User: I have a 66-residue minibinder designed against a phage tail protein from Megamonas hypermegale.

Target: MALIGTFGDIMFEVDMLNARIIKDYSRKISMRLAKHEIIGQKPLIEVLGEDLDEISFTMHLNSKLGIDPTKEFSKLQKICIGGQANYLILGMKLVSENPFIIESLSQEIKVVNSIGETVISDINISLKEYPVQSVLNTSGSSNNNGGVKLPWSLS

Starting design: SGPVYDLVFQPGDSPREVVDILVEVLYDRLGLSESETMRRTRRVMQAFIAAKIAGRPLRVRLDRHN

A model of the two together, with the target as the first chain:
Amino acid sequence: MALIGTFGDIMFEVDMLNARIIKDYSRKISMRLAKHEIIGQKPLIEVLGEDLDEISFTMHLNSKLGIDPTKEFSKLQKICIGGQANYLILGMKLVSENPFIIESLSQEIKVVNSIGETVISDINISLKEYPVQSVLNTSGSSNNNGGVKLPWSLS
Amino acid sequence: SGPVYDLVFQPGDSPREVVDILVEVLYDRLGLSESETMRRTRRVMQAFIAAKIAGRPLRVRLDRHN
């Protein structure tokens, strides 16, 4: 069973049977802390709040399965350089309440054919959380405009 | 012909709930494949980012074709 994911215009699968395999997926959640040194004692830690999440993974691309690794890298490069914020969706579920930007990309070309075309490559992708604030999100901590209603009773 | 769903998402709505509703309508009710459900969901979510920034509702009409 393949989990299908998206990030912007990029569609990918999260199992080993497809042309765009994600591996080494990791998510890092960090807190901002202040450390206050105390002479002769362990330091005092002050919790300042959440830091931005980081997500990293590797896309393994195999052209024998019907994709062009060079074209796929170009798509990711455009998203990265353009600073395009996109939601990350895996298995038809949103990963985070915030979109992400591509903080960095690197490519390792593994196999090249006799005419110089890339056959197999790995793309290392680092995402950084990119909070988007709505004009309407300035009201209190309680979200009185929360919840989405389906209009099924009106159809 | 076939069912049509008219949805309105407010800029303050939870993106997770928006995705869950889109998946329910596209996958469960309209019977689209997982691939097509994801393709259309990501497109709506791109528009939702713009709607959140603009502070305006996003109106979406969903059927088997579009």
């Amino acid at each position: 069973m393949a989990l299908i994911g998206t990030f912007g215009d990029i569609m990918f699968e999260v199992d080993m049977l497809n042309a765009r395999i994600i591996k080494d997926y990791s998510r890092k959640i960090s807190m901002r802390l202040a450390k206050h040194e105390i002479i002769g004692q362990k330091p005092l830690i002050e919790v300042l709040g959440e830091d931005l999440d980081e997500i990293s993974f590797t896309m393994h691309l195999n052209s024998k399965l019907g994709i062009d690794p060079t074209k796929e890298f170009s798509k990711l490069q455009k998203i990265c350089i353009g600073g395009q914020a996109n939601y990350l969706i895996l298995g038809m579920k949103l990963v985070s309440e915030n979109p992400f930007i591509i903080e960095s990309l690197s490519q390792e070309i593994k196999v090249v054919n006799s005419i110089g075309e890339t056959v197999i490559s790995d793309i290392n992708i680092s995402l950084k959380e990119y909070p988007v604030q709505s004009v309407l999100n300035t009201s209190g901590s309680s979200n009185n405009n929360g919840g989405v209603k389906l209009p099924w009773s009106l159809s | 012909s076939g069912p049509v769903y008219d949805l309105v998402f407010q800029p303050g709505d939870s993106p997770r709930e928006v995705v869950d509703i889109l998946v329910e309508v596209l996958y469960d009710r309209l019977g689209l494949s997982e691939s097509e459900t994801m393709r259309r969901t990501r497109r709506v979510m791109q528009a939702f980012i713009a709607a959140k920034i603009a502070g305006r509702p996003l109106r979406v009409r969903l059927d088997r074709h579009n």

How does it sit?

Expert: The structures and every shift in binding described here are computed predictions, unconfirmed by measurement.

The binder uses two helices and a strand. At the start of helix 1, its Ser14, Pro15 and Arg16 gather around target Glu97, while its Asp20 pairs with target Lys93. Binder Val23, Tyr27, Glu34, Thr37 and Met38 surround target Met92. Along helix 2, Arg42 forms a salt bridge with target Asp9, and Met45 and Ile49 rest against target Tyr87. The strand's Leu7 and Phe9 meet target Pro151 and Val148, respectively.

User: Up, down or flat: predicted binding after F9M/R42I?

Expert: Down, by prediction. Binder Phe9 rests on target Val148, whereas methionine finds no lasting partner. Ile42 lies against target Thr6, Gly8 and Ile89 but cannot keep arginine's salt bridge to Asp9. Either loss could matter. The starting design remains the current lead.

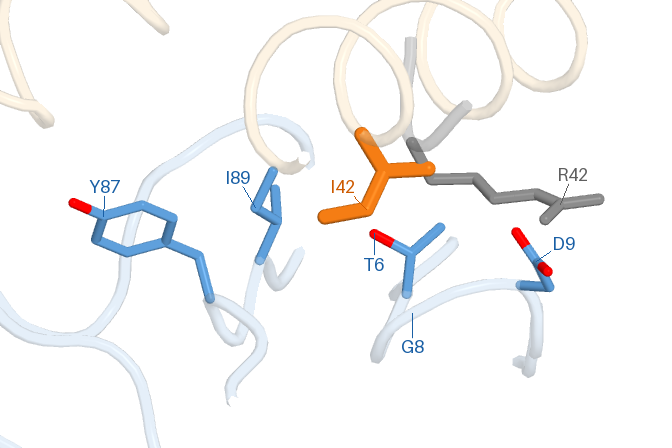
R42I near target Thr6, Gly8, Asp9 and Ile89, with the old side chain gray, the new one orange and target residues blue. Dashes in these pictures mark polar contacts in a single prediction; the text follows the consensus of the predictions, so the two can differ.

User: Is R29F/M38Q expected to keep, gain or lose binding?

Expert: It is likely to lose a great deal, and the candidate cannot be placed reliably on the target. Binder Arg29 only grazes target Leu150, but Met38 nestles among target Ile4, Gly5, Thr6, Met11, Ile89 and Met92. A polar amide in that largely greasy hollow is the likelier culprit.

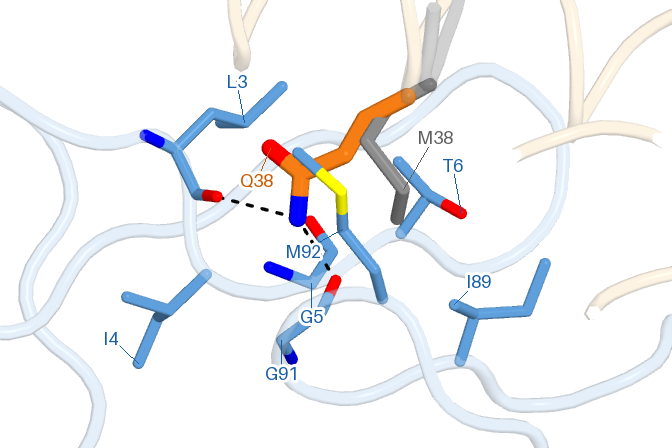
M38Q with target Ile4, Thr6, Ile89 and Met92.

User: Is L7I/M38L predicted to bind more weakly than the current lead, or more strongly?

Expert: Probably neither. Binder Leu38 keeps target Ile4, Gly5, Met11 and Met92, though not Thr6 or Ile89. Binder Ile7 gives up target Pro151 and just brushes Lys149. The hollow seems to accept another sizeable hydrophobic side chain, but with no gain the lead stays.

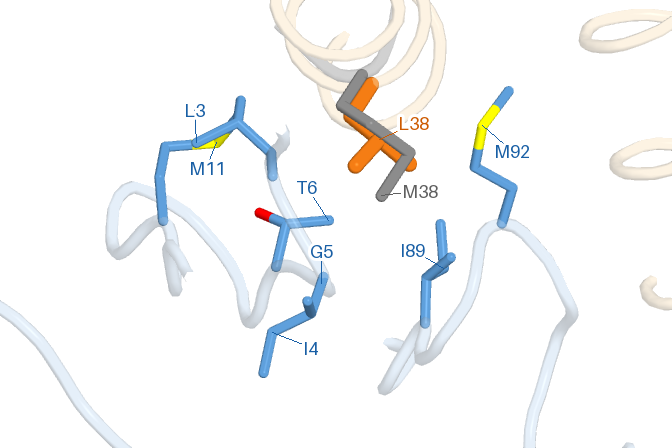
M38L with target Ile4, Gly5, Met11 and Met92.

User: My colleague expects R39I/Q46S to bind more poorly than the current lead. Is that the prediction?

Expert: No, predicted binding is comparable. Binder Ile39 leans on target Met11, which arginine hardly reaches. Binder Gln46 skims target Gly8, Asp9, Gln84 and Asn86, and the shorter serine skims only Asn86. The binder's strand also picks up contacts near the target's C-terminus, without net benefit.

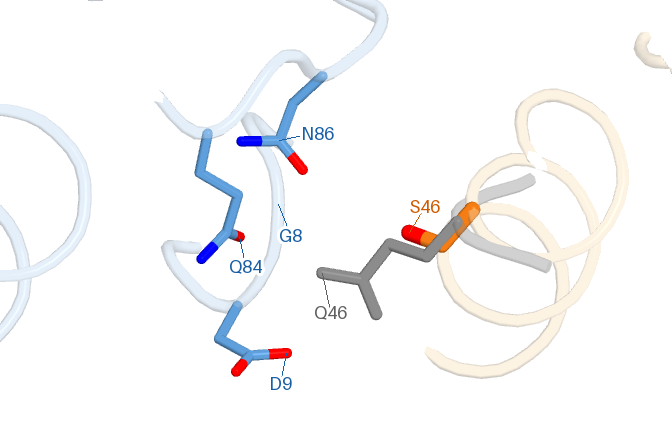
Q46S near target Gly8, Asp9, Gln84 and Asn86.

User: Is R29Y/S35D predicted to be a gain-of-affinity change?

Expert: No, it reduces predicted affinity. Binder Tyr29 loses arginine's faint touch on target Leu150, while Asp35, like serine, only grazes target Ile4 and Met11. A charge beside those nonpolar residues may be unwelcome, but the contacts hardly explain the drop.

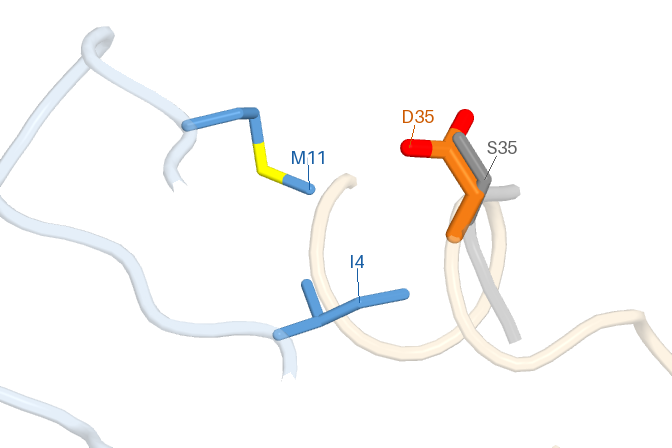
S35D beside target Ile4 and Met11.

User: Would ordering Y27F/I53Y be expected to give me a better binder?

Expert: No, a worse one is predicted. Binder Phe27 still meets target Met92, and Tyr53 adds target Val135 to isoleucine's contact with Val132. However, the binder shifts, and its Ile49 leaves target Asn86. The larger ring or the missing hydroxyl could be responsible.

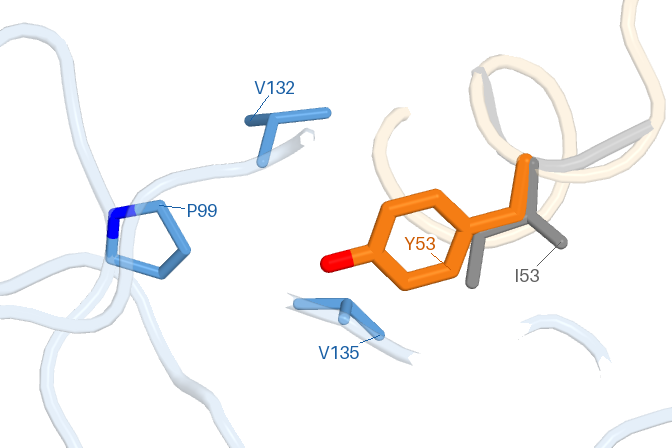
I53Y near target Val132 and Val135, with the old binder laid onto the new pose.

User: After P15R/M38T, is computed binding up, down or flat?

Expert: Far down in the prediction, with no dependable placement of the binder. In the lead, Pro15 fits against target Tyr87 and Glu97, and Met38 fills the hollow by target Ile4 and Met92. Arginine is much longer than proline, and threonine is short and polar, so both sites may suffer.

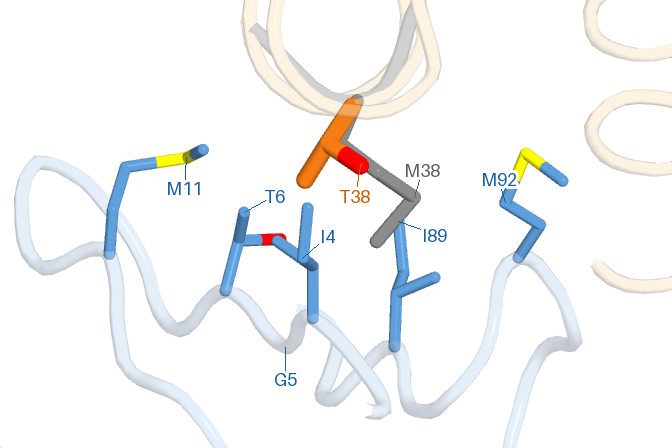
M38T near target Ile4, Met11, Ile89 and Met92, with the variant laid onto the earlier design's pose.

User: Is V8E/I49L predicted to keep, gain or lose binding?

Expert: It is likely to gain. Binder Val8 only skims target Val148, and Glu8 has no stable contact. Binder Leu49 keeps target Tyr87 and Pro99 and trades Asn86 for Ala85 and Val132 as the pose adjusts. Leucine branches farther from the backbone and may fit this nonpolar patch better, though its effect is not isolated. Both changes carry forward into the current lead.

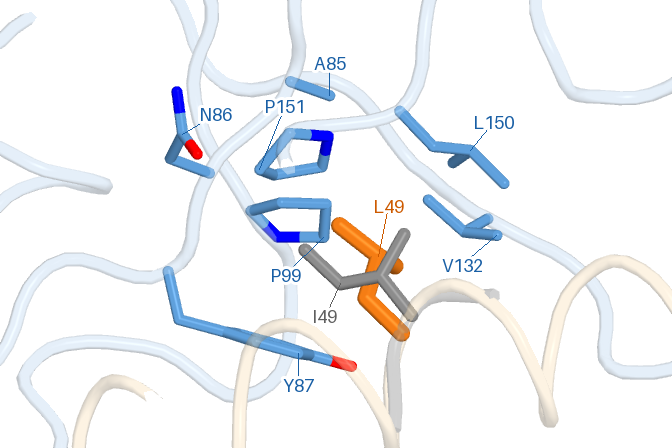
I49L among target Ala85, Tyr87, Pro99 and Val132, with the old binder laid onto the new pose.

User: Is R39K/R42S modelled as weaker or stronger than the current lead?

Expert: Stronger, most likely. Binder Lys39 lies against target Met11, as Arg39 does in the lead. Ser42 surrenders the salt bridge to target Asp9 but hydrogen-bonds to Thr6 and the backbone of Gly8. The binder resettles, bringing its Leu7 against target Leu150 and its Glu34 against target Ile4. A small polar residue may let helix 2 sit more snugly. Both changes join the current lead.

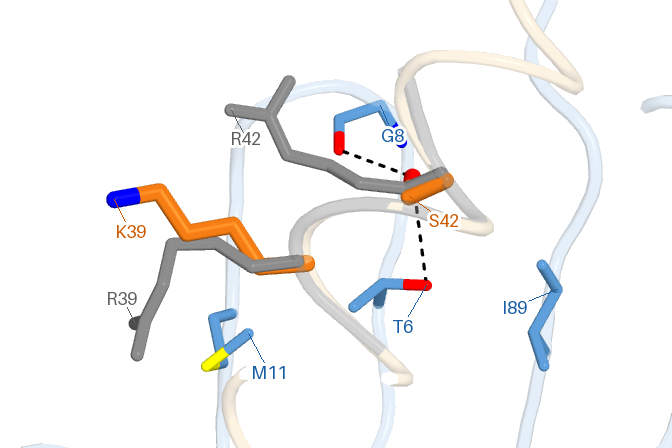
R42S and R39K near target Thr6, Gly8 and Met11, with the old binder laid onto the new pose.

User: Is my colleague right that D6E/K39I is expected to bind more poorly than the current lead?

Expert: No, the prediction is about level. Binder Asp6 brushes target Lys149 and Pro151, whereas Glu6 makes a backbone hydrogen bond with target Ser153 and also bonds to Ser155. Binder Ile39 keeps target Met11, and Leu7 leaves target Leu150. Bonds to the target's possibly mobile tail may be worth little.

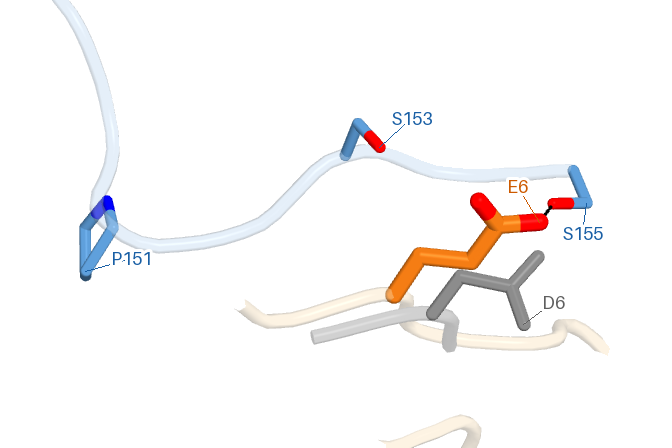
D6E near target Pro151, Ser153 and Ser155.

User: Does S14Y/S42K raise computed affinity?

Expert: No, predicted affinity falls sharply. Binder Tyr14 loses serine's hydrogen bond to target Glu97. Lys42 restores a salt bridge with target Asp9 but forfeits the hydrogen bonds to Thr6 and Gly8. Both sites seem to suit a compact hydroxyl, although their shares of the loss cannot be separated.

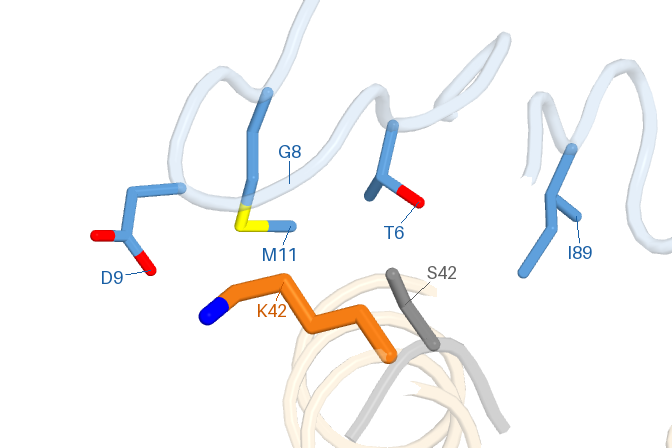
S42K near target Thr6, Gly8, Asp9 and Met11.

User: If I order P15Q/V23Y, can I expect a better binder?

Expert: No, the prediction is much worse. Binder Gln15 keeps proline's neighbors, target Tyr87 and Glu97, hydrogen-bonds to both and reaches Leu94. Tyr23 meets target Met92, as valine does. But the binder shifts, losing the salt bridge from its Asp20 to target Lys93 and the contact of its Glu34 with target Ile4. Added bulk may disturb the seating of helix 1.

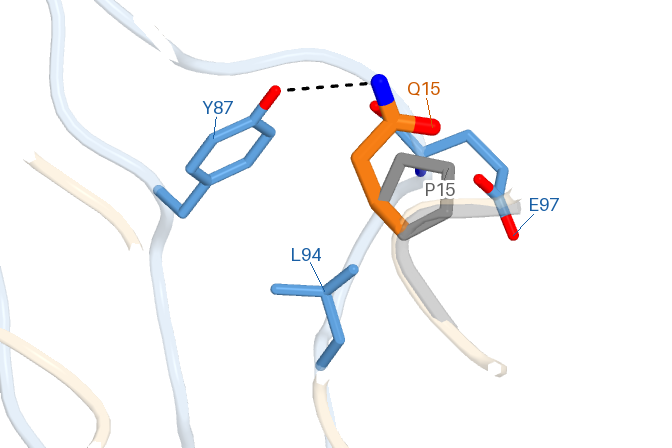
P15Q with target Tyr87, Leu94 and Glu97.

User: And modelled binding after P15H/I53V: up, down or flat?

Expert: Predicted to be far down. Binder His15 adds hydrogen bonds to target Tyr87 and Glu97. Val53 meets target Pro151, where isoleucine grazes Val132, and binder Ser42 loses its bond to target Thr6. Proline's rigid ring suits the first turn of a helix, and new polar contacts may not make up for it.

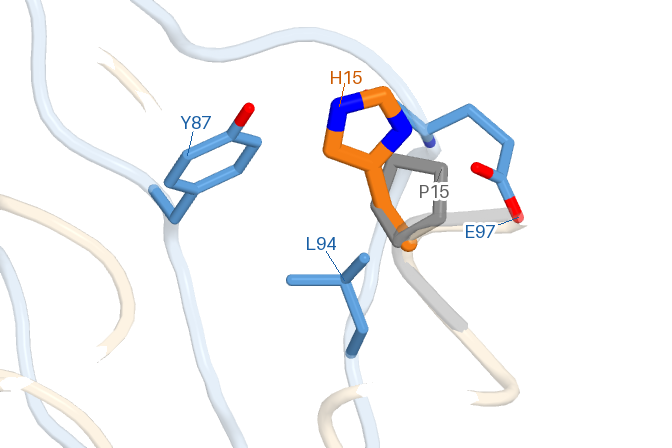
P15H with target Tyr87, Leu94 and Glu97, with the old binder laid onto the new pose.

User: Would you expect P11S/A54S to keep, gain or lose binding?

Expert: It is likely to keep it. Binder Pro11 only skims target Ser134 and Leu136 in the lead, and Ser11 hydrogen-bonds to Ser134. Binder Ser54 brushes target Val135, where alanine has no regular partner. These edge positions are probably exposed to water, which competes for hydrogen bonds.

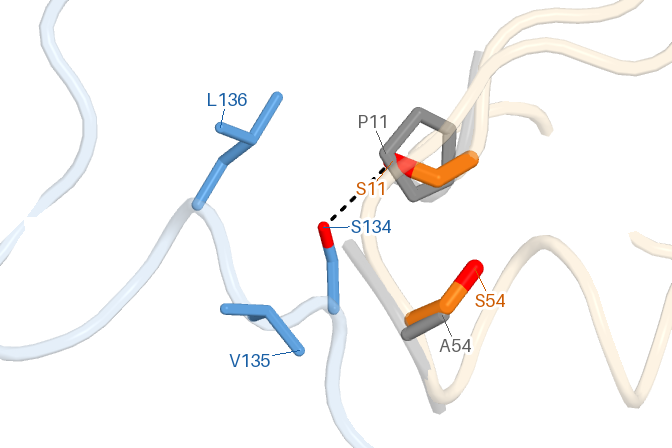
P11S and A54S near target Ser134, Val135 and Leu136.

User: Is G12L/P15H predicted to bind more weakly than the current lead, or more strongly?

Expert: Much more weakly, by prediction. Binder Leu12 reaches target Leu136, where glycine just brushes Ser134, and His15 again bonds to target Tyr87 and Glu97. The pose moves, parting binder Ser42's hydrogen bond with target Thr6 and binder Leu49's contact with target Ala85. Both His15 candidates fare badly, which casts suspicion on that change, though the loop may also need glycine's flexibility.

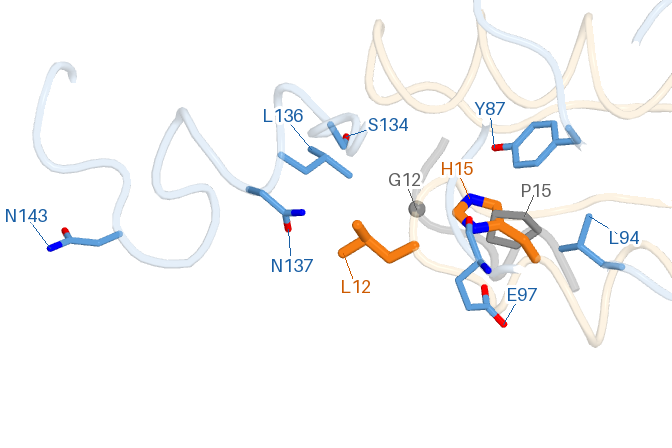
P15H and G12L near target Tyr87, Glu97, Ser134 and Leu136.

User: My colleague expects P15L/Y27V to bind more poorly than the current lead. Do you agree?

Expert: Yes, the predicted loss is large. Binder Leu15 keeps target Tyr87 and Glu97 and adds Leu94, but binder Ser14 loses its bond to Glu97 and Arg16 leaves Leu94. Val27 no longer reaches target Met92. Charged, polar and hydrophobic replacements for Pro15 all accompany steep drops, suggesting that proline's shape matters, though each comes with a second change.

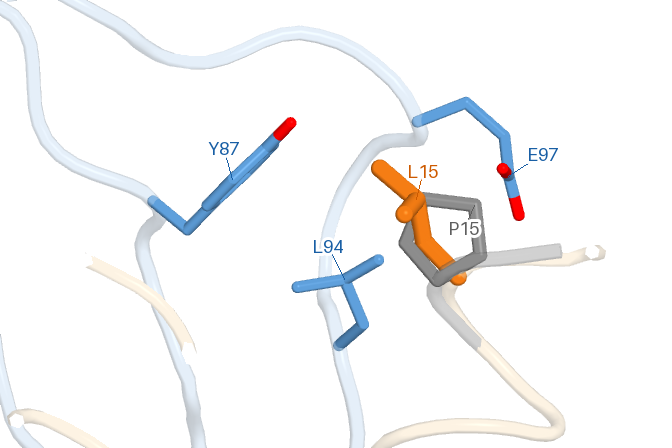
P15L with target Tyr87, Leu94 and Glu97.

User: Is P11H/D20E expected to be a gain-of-affinity change?

Expert: No, predicted affinity is essentially unchanged. Binder His11 sits more fully against target Ser134 and Leu136 than proline does, while Glu20 fails to keep aspartate's salt bridge with target Lys93. The effects may cancel, or both may be minor.

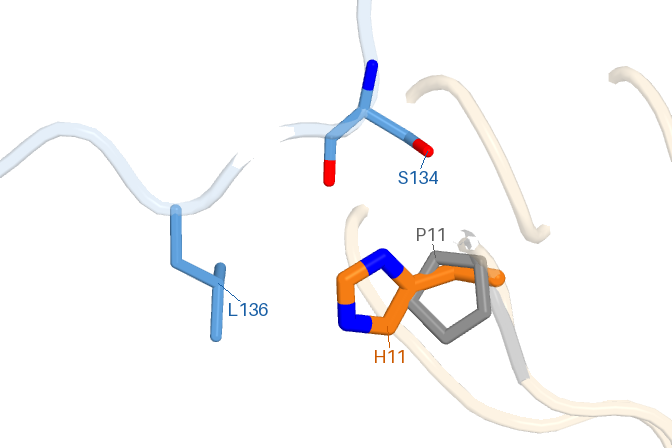
P11H beside target Ser134 and Leu136.

User: Going by the predictions, would ordering K39R/Q46N get me a better binder than I have now?

Expert: No, an equivalent one is expected. Binder Arg39 rests on target Met11 just as lysine does. Asn46 keeps the hydrogen bond that the lead's Gln46 makes to target Asp9, but loses Gly8. Since arginine returns at little apparent cost, Ser42 is the likelier source of the R39K/R42S gain.

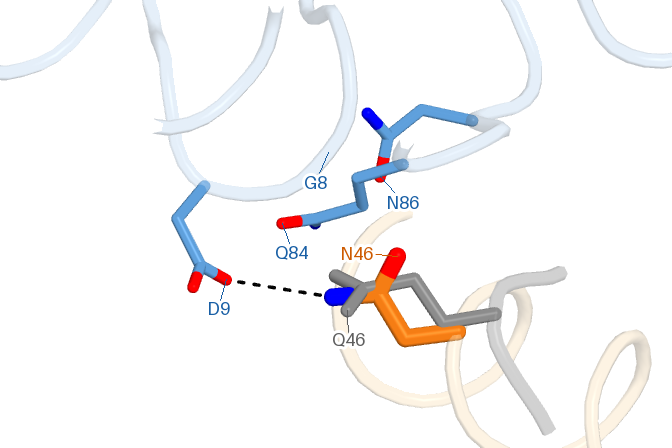
Q46N near target Gly8, Asp9, Gln84 and Asn86.

User: Which design comes out best, and what does this target want?

Expert: The best carries V8E/R39K/R42S/I49L. It is predicted to bind far better than the starting design, and its interface is modelled with confidence.

Final design: SGPVYDLEFQPGDSPREVVDILVEVLYDRLGLSESETMKRTSRVMQAFLAAKIAGRPLRVRLDRHN

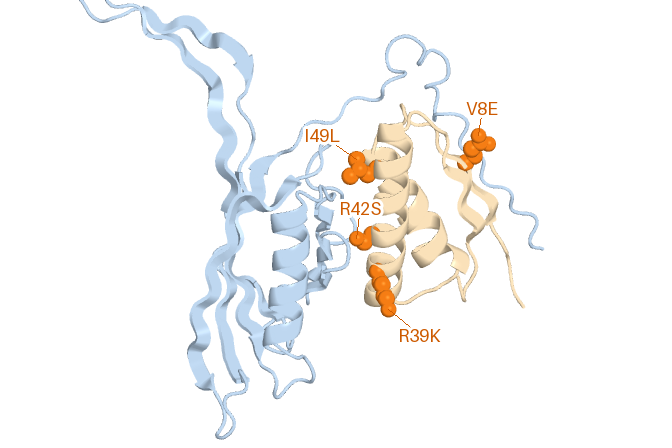
The whole final complex, with the target pale blue, the binder pale orange and side chains that differ from the start as orange spheres.

Because the changes come in pairs, single-position preferences are inferences. On binder helix 2, the predictions favor a sizeable hydrophobic residue at 38, methionine or leucine, in the hollow by target Ile4 and Met92. They favor a small hydroxyl at 42, bonding to target Thr6 and Gly8, and leucine at 49, against target Ala85, Tyr87 and Pro99.

Around helix 1, they favor keeping binder Ser14, Pro15 and Arg16 at target Glu97, and Val23 and Tyr27 against target Met92. On the strand, they favor keeping Phe9 against target Val148. Binder positions 11, 39 and 46 appear tolerant.

The predictions argue against replacing Pro15, putting polar residues at 38, or adding bulk at 14 or 42. Extra hydrogen bonds and salt bridges bring no dependable gain, and this target seems to reward a close, undisturbed fit of both helices.